# Substitutions in an antibody Fv against a DUF59 domain-containing protein

The target is a DUF59 domain-containing protein from Chloroflexota: MDNKDAIIEAINNVEHPAIAASLVDLGMVRDVEYQPEDQSVTLTLVLPFANILEHVRDYMVNSLYLAIQGAGGELVSVSLAQMTDEERQVFLQMEQENWRQ

The starting Fv, numbered sequentially along each chain, is: VH: EVQLQESGPSLVKPSQTLSLTCSVTGDLLKSGFWSWIRKFPGNKLEYMGYISVNGSTYYHPSLKSRISITRDTSKNQYYLQLNSVTTEDTATYYCASLLLAVWGAGTTVTVSS VL: DIVLTQSPATLSVTPGDSVSLSCRASQSVDELLHWYQQKSHESPRLLIKYASFRISGIPSRFSGSGSGTDFTLSINSVETEDFGMYFCQQFYSDSITFGGGTKLEIK

The two are predicted to dock like this:
């Protein structure tokens, strides 16, 4: 029995540090790959802007790492991508509706 | 509704340490990044730094040798310490969320003999 | 440090006038620039995020434009409640800085 379902659930529960929403719901995580042989995980972190504040980006990567580790996996690679204009508009609407205020 | 409130002394003597408290209500300090900003006489703003959920800090390079930002999650408070103050540190000090959408009311600190 | 230069320092207008406030960055900050309003005895209020996206609840007479190094906040038909200070702020990469501010005052 592999741990894939537990790892996916853990990823789904990771929240943005400044927005009251999960990274997945914000459209910020895709291309999750799990290797059952060594429980390694790779994924893509999708950013609304390429040069967002580095400490916020690094926090999100670390949050994903800790969540995956707690579920029995090991995050070994994170690719970065930029949202399309359409994805960004959805993100900005969700950001506006879910600010931590 | 998240609310932030600064507290601390209004007068500090040169060479002393300025210590301020930010009390957070309506959200948990452990969920986010929490900032200190100051506004000088003449209406100039300076971003001083933040503390993250895991206790990591960022400090503006001009303040790095004198500033410390810490927290107490059990009290839902975070703190500013600024060492070796001079009259140039006279300002209104604000706590705020990292993206600066929520600000405290501000507290004015005068550094004077 | 990325320096943000706001101009003019003071802008005196009559209610009903339309105005533009400038913010210029010492290097490109892409679209990573916010605009704030601060009225007397109040904390700053976020108006525009990411150069051009108006915050919910901000009147439509406020708009932002620009990218890279040149940014503009426009106020069509200034109202009496709009007088106060306006600041730009960037958060490009590993830096957070504010502009020097523009005071919008009644003529």
């Amino acid at each position: 029995m592999d741990n894939k379902d537990a790892i996916i659930e853990a990823i789904n529960n990771v929240e943005h540090p400044a927005i009251a929403a999960s990274l997945v719901d914000l459209g910020m995580v895709r291309d999750v790959e799990y290797q059952p042989e060594d429980q390694s995980v790779t994924l893509t972190l999708v950013l609304p802007f390429a040069n967002i504040l580095e400490h916020v980006r690094d926090y999100m990567v670390n949050s994903l790492y800790l969540a995956i580790q707690g579920a029995g996996g090991e995050l070994v690679s994170v690719s970065l991508a930029q949202m399309t204009d359409e994805e960004r508009q959805v993100f900005l609407q969700m950001e506006q509706e879910n600010w931590r205020q | 509704e998240v609310q932030l409130q600064e507290s601390g002394p209004s007068l500090v003597k040169p060479s002393q340490t300025l210590s301020l408290t930010c009390s957070v209500t309506g959200d948990l300090l452990k969920s986010g990044f929490w900032s200190w900003i100051r506004k000088f006489p003449g209406n100039k703003l300076e971003y001083m730094g933040y503390i993250s959920v895991n206790g990591s800090t960022y400090y503006h390079p001009s303040l790095k040798s004198r500033i410390s930002i810490t927290r107490d999650t059990s009290k839902n408070q975070y703190y500013l310490q600024l060492n070796s103050v001079t009259t140039e540190d006279t300002a209104t000090y604000y706590c705020a969320s990292l993206l600066l959408a929520v600000w405290g009311a501000g507290t004015t600190v005068t550094v004077s003999s | 440090d990325i320096v943000l230069t706001q101009s003019p320092a003071t802008l005196s207008v009559t209610p009903g006038d339309s105005v533009s406030l400038s913010c210029r960055a010492s290097q490109s900050v892409d679209e990573l620039l916010h605009w704030y309003q601060q009225k007397s005895h109040e904390s700053p209020r976020l108006l525009i995020k990411y150069a051009s996206f108006r915050i919910s609840g901000i009147p439509s007479r406020f708009s932002g434009s620009g990218s890279g190094t040149d940014f503009t906040l426009s106020i069509n038909s200034v109202e009496t409640e709009d007088f106060g200070m306006y600041f730009c702020q960037q958060f490009y990469s590993d830096s957070i800085t504010f502009g020097g501010g523009t005071k919008l005052e009644i003529k």

All structures and binding outcomes here are predicted by computation; none is measured.

## VL L32T

VL Leu32 rests against target Phe49 and Asn51. With threonine, the model rates binding far less likely than for the starting design, which remains the template. No reliable pose emerges, perhaps because the shorter, more polar side chain covers Phe49 poorly.

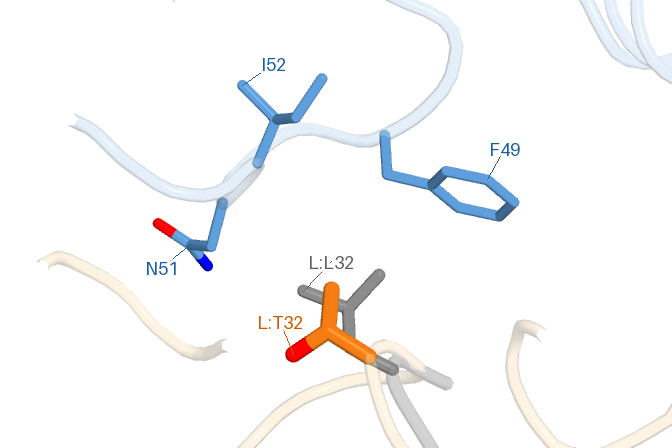
VL L32T near target Phe49, Asn51 and Ile52, with the old side chain gray, the new one orange and target residues blue. Dashes in these pictures mark polar contacts in a single prediction; the text follows the consensus of the predictions, so the two can differ.

## VL Y50M

VL Tyr50 touches target Phe49, Leu92 and Glu95 and hydrogen-bonds to Glu95. The methionine variant is far less likely to bind in the model and is dropped. Its placement is uncertain; methionine probably cannot replace the ring's broad surface, and it lacks the hydroxyl.

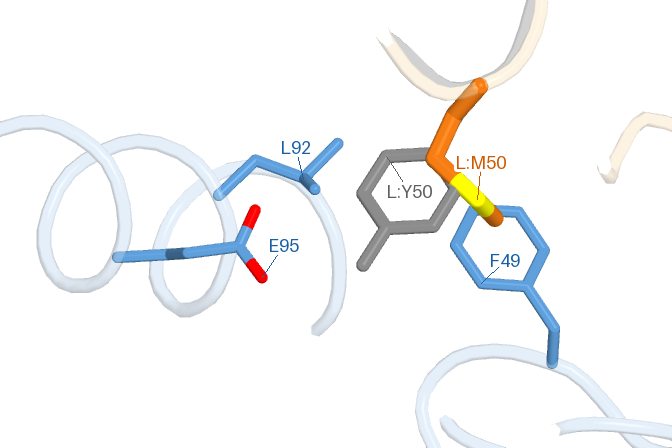
VL Y50M, laid onto the earlier pose, with target Phe49, Leu92 and Glu95.

## VH Y50W

VH Tyr50 lies against target His55 and hydrogen-bonds to it. Tryptophan leaves the modelled chance of binding about the same and is not adopted. The larger ring keeps the contact without the bond, while VL Asp94 gains a hydrogen bond to His55 that may compensate.

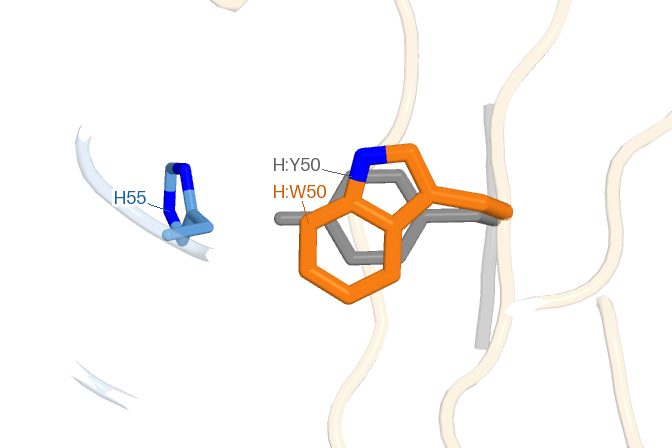
VH Y50W beside target His55.

## VL S93Q

VL Ser93 makes backbone hydrogen bonds with target Asn51 and Glu54, plus a further hydrogen bond to Glu54. By the model, the glutamine variant is more likely to bind, and it becomes the template. Glutamine gives up the Glu54 bonds but keeps the Asn51 backbone link, adds a hydrogen bond to Asn51 and lies against both residues. Its longer reach plausibly explains the gain.

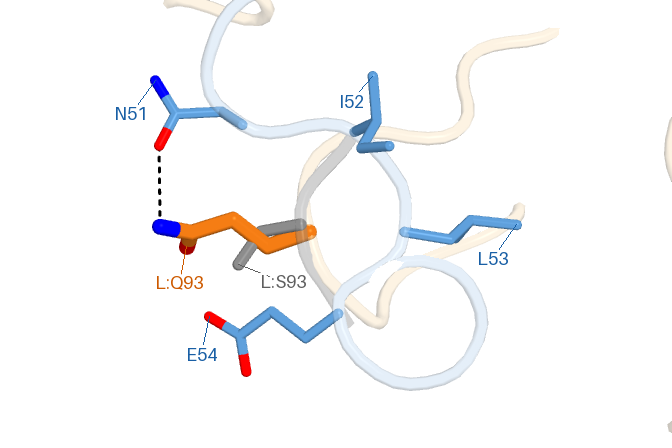
VL S93Q with target Asn51, Ile52, Leu53 and Glu54.

## VH L100A

VH Leu100 has no consistent target contact in this template. Alanine makes little difference to predicted binding, so leucine stays. The new residue also makes no lasting contact, suggesting that its size matters little in this pose.

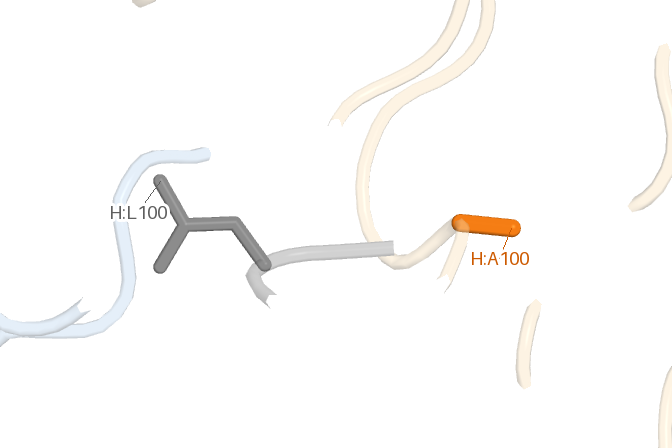
VH L100A, with the old binder laid onto the new pose and no target residue close enough to draw.

## VL R54A

VL Arg54 only grazes target Gln96. The model finds the alanine variant about as likely to bind, and the template stands. The same faint contact persists, so the arginine side chain appears to contribute little.

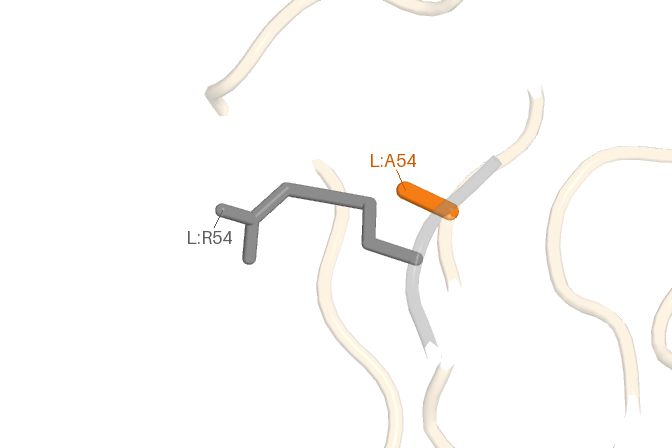
VL R54A, with no target residue close enough to draw.

## VL D30S

VL Asp30 hydrogen-bonds to target Asn51. Serine makes binding less likely in the model and is rejected. It holds no stable contact, probably being too short to reach Asn51, and VL Gln93 also stops resting against target Glu54.

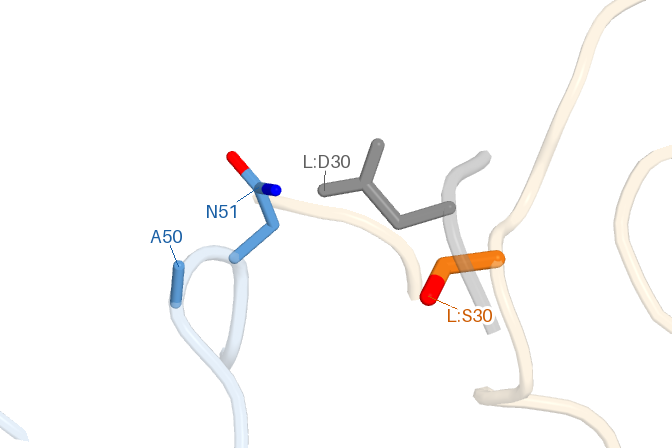
VL D30S near target Ala50 and Asn51.

## VL F53V

VL Phe53 sits against target Leu92. The predicted likelihood of binding is essentially unchanged with valine, and phenylalanine is retained. Valine only brushes Leu92, which suggests that this hydrophobic contact is dispensable.

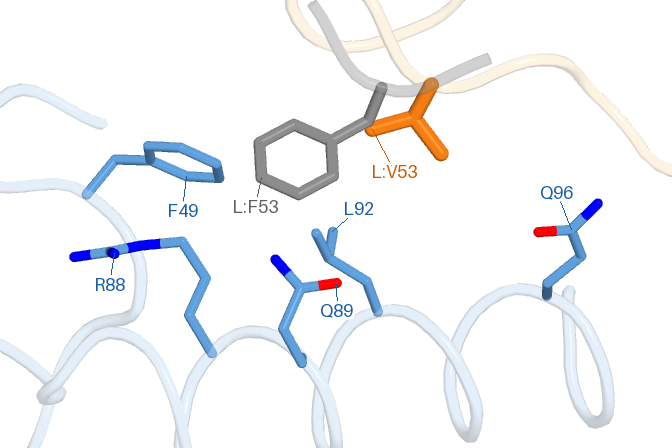
VL F53V with target Phe49, Arg88, Gln89, Leu92 and Gln96.

## VL Y92E

VL Tyr92 contacts target Asn51. For the glutamate variant, modelled binding is far less likely, and the substitution is discarded. The model cannot place this Fv with confidence. Losing the ring may be responsible, as may adding negative charge to a loop that already brings VL Asp94 near target Glu54.

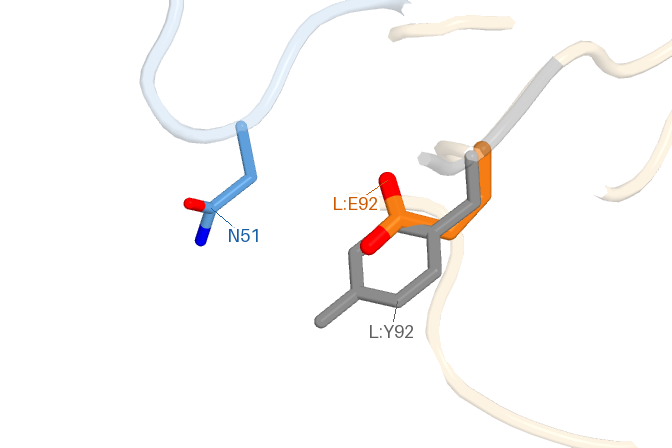
VL Y92E beside target Asn51.

## VL F91A

VL Phe91 touches target Leu53. Alanine yields a variant that the model considers more likely to bind, and it is carried forward with VL S93Q. Alanine still meets Leu53, VH Leu98 loses its contact there, and VL Phe53 reaches target Gln96. Removing bulk may let the Fv settle differently around Leu53.

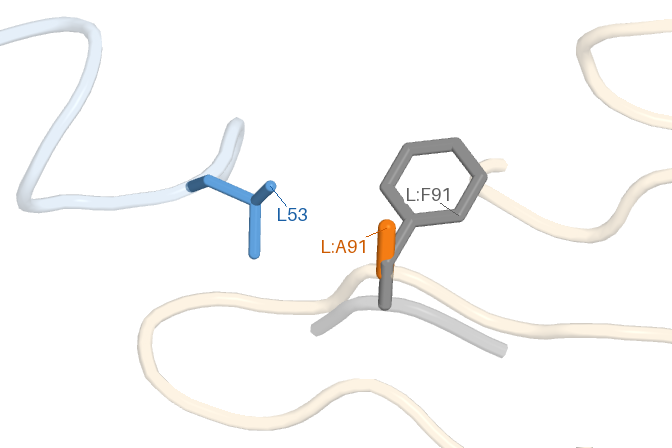
VL F91A beside target Leu53.

## VH V53P

VH Val53 leans on target Tyr59. With proline, binding becomes far more likely by the model, and this variant is the next template. Proline keeps the Tyr59 contact, and VH Val2 regains a backbone hydrogen bond with target Gln101. The compact ring may stiffen CDR-H2 and fit the aromatic face well, though the contacts alone do not explain so large an effect.

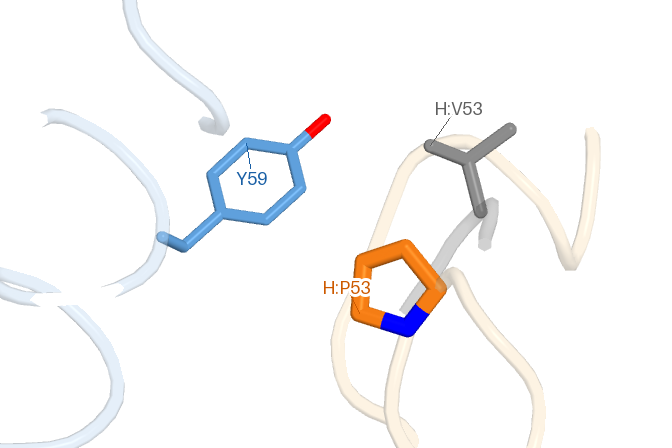
VH V53P beside target Tyr59.

## VH P53L

The newly introduced VH Pro53, against target Tyr59, is changed to leucine. Predicted binding is far less likely, so proline stays. Leucine still touches Tyr59, but VH Val2 loses its backbone bond to target Gln101, and VH Leu99 loses its contact with target Val56 and its bond to Trp99. Since valine, proline and leucine all reach Tyr59, shape or backbone constraint probably matters more than hydrophobicity.

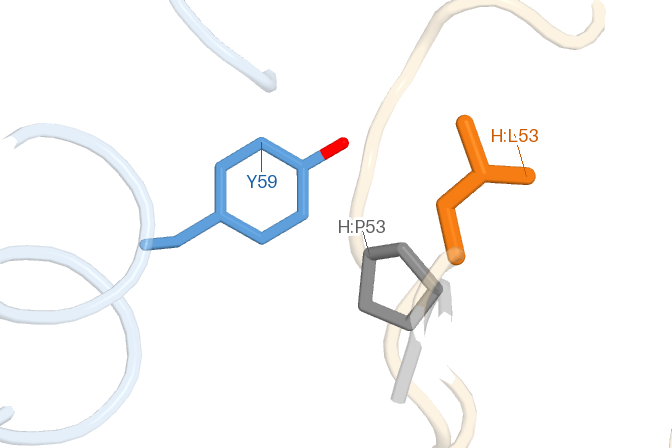
VH P53L beside target Tyr59.

## VL K49R

VL Lys49, a framework residue, forms a salt bridge with target Glu95. The model judges the arginine variant less likely to bind, and lysine is kept. Arginine preserves the bridge and adds contact with target Trp99, but VH Leu99 and VH Val2 lose their bonds to target Trp99 and Gln101. The bulkier group may displace the target's C-terminal tail.

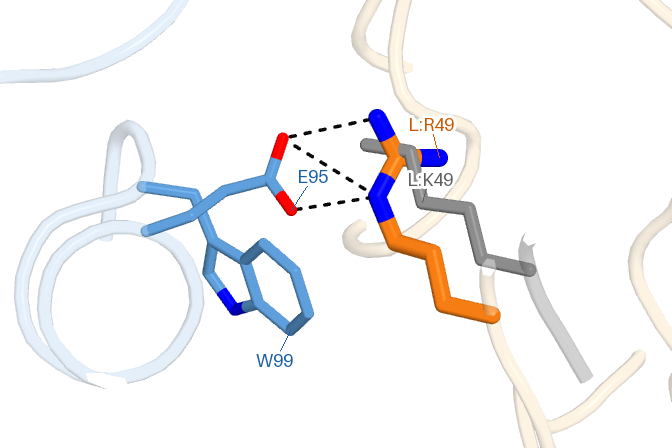
VL K49R with target Glu95 and Trp99.

## VL Q93S

In the current template, VL Gln93 lies against target Asn51 and Glu54, with backbone bonds to both and another hydrogen bond to Asn51. Reverting to serine lowers the modelled likelihood of binding, so glutamine remains. Serine only skims target Leu53, and VL Leu32 loses contact with target Ile52. New bonds from VL Asp94 apparently do not compensate, again pointing to the value of glutamine's reach.

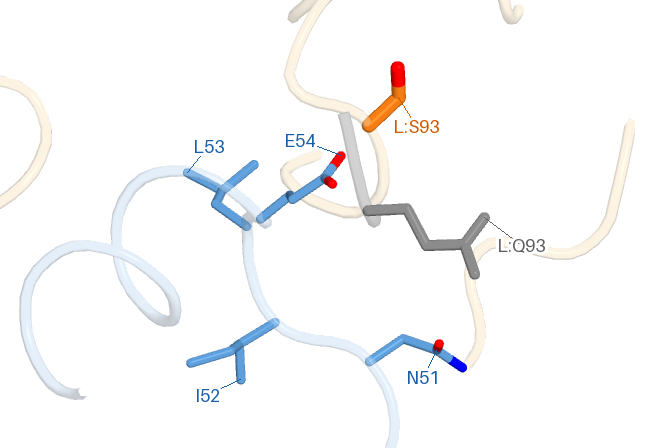
VL Q93S with target Asn51, Ile52, Leu53 and Glu54.

## VH L99S

VH Leu99 contacts target Pro17 and Val56 and makes a backbone hydrogen bond to target Trp99. The serine variant is less likely to bind, by the model, and is set aside. Serine touches only Trp99, and neighbouring VH Leu100 loses the contacts it has by now acquired with target Ala18, Arg100 and Gln101. A small polar residue probably cannot anchor CDR-H3 on this nonpolar patch.

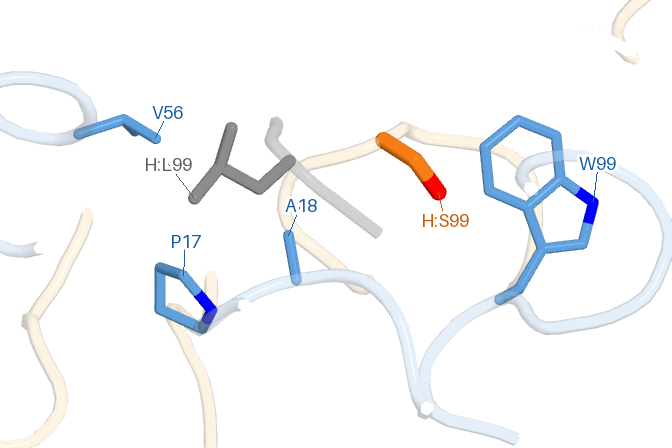
VH L99S with target Pro17, Ala18, Val56 and Trp99.

## VH Y50F

VH Tyr50 now rests against target His55 without a hydrogen bond. Phenylalanine is predicted to make binding less likely, and the template is unchanged. The ring still meets His55, while VH Val2 and VH Leu99 lose their bonds to the target's tail. Local contacts do not explain this, particularly as tryptophan was tolerated in the starting design.

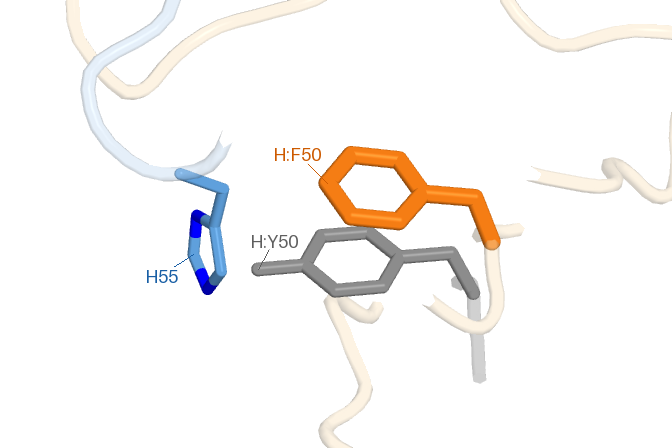
VH Y50F beside target His55.

## VH F33S

VH Phe33 spans target His55 and Tyr59. With serine, the model finds binding far less likely, and the variant is not kept. Serine touches and hydrogen-bonds to His55 but misses Tyr59, and VL Asp30, Leu32 and Ala91 each lose a contact. The large ring probably helps seat the whole Fv against this helix.

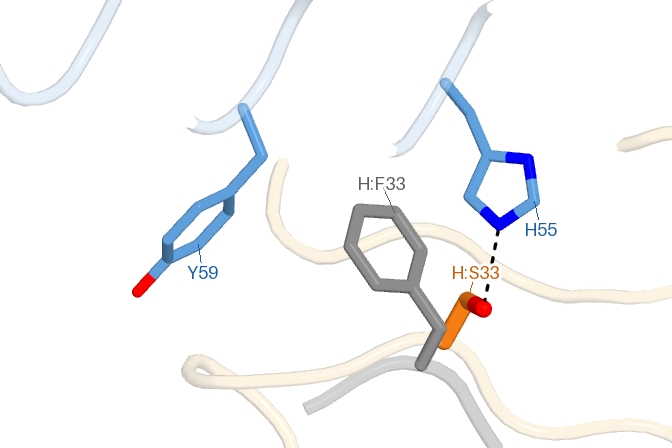
VH F33S with target His55 and Tyr59.

## Final design

The best design combines VL S93Q, VL F91A and VH V53P. It has a confidently predicted interface and, by the model, is far more likely to bind than the starting Fv.

Its sequence is: VH: EVQLQESGPSLVKPSQTLSLTCSVTGDLLKSGFWSWIRKFPGNKLEYMGYISPNGSTYYHPSLKSRISITRDTSKNQYYLQLNSVTTEDTATYYCASLLLAVWGAGTTVTVSS VL: DIVLTQSPATLSVTPGDSVSLSCRASQSVDELLHWYQQKSHESPRLLIKYASFRISGIPSRFSGSGSGTDFTLSINSVETEDFGMYFCQQAYQDSITFGGGTKLEIK

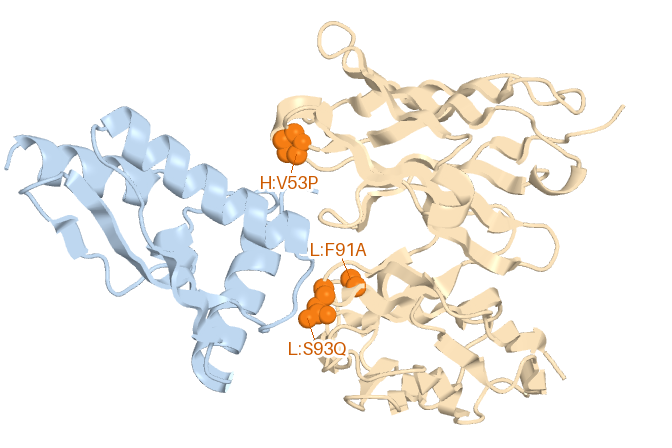
The final complex, with the target pale blue, the binder pale orange and the side chains that differ from the start as orange spheres.

## What the target wants from a binder

Along the target's Phe49–Glu54 stretch, the predictions favor hydrophobic and aromatic cover from VL Leu32, Tyr50 and Tyr92, with VL Asp30 and Gln93 hydrogen-bonding to target Asn51. Beside target Leu53, they prefer a small residue, alanine, at VL 91.

On the helix bearing target His55 and Tyr59, they favor the rings of VH Phe33 and Tyr50 and a proline at VH 53. VH Leu99 supplies nonpolar contact with target Pro17 and Val56, and lysine is the preferred partner for target Glu95 at VL 49.

The predictions argue against small polar replacements at VL 30, 32 and 93 or VH 33 and 99. They also disfavor methionine at VL 50, glutamate at VL 92, arginine at VL 49, phenylalanine at VH 50 and leucine at VH 53. VL 53, VL 54 and VH 100 tolerate smaller side chains in an earlier template, although VH Leu100 joins the interface in the final design.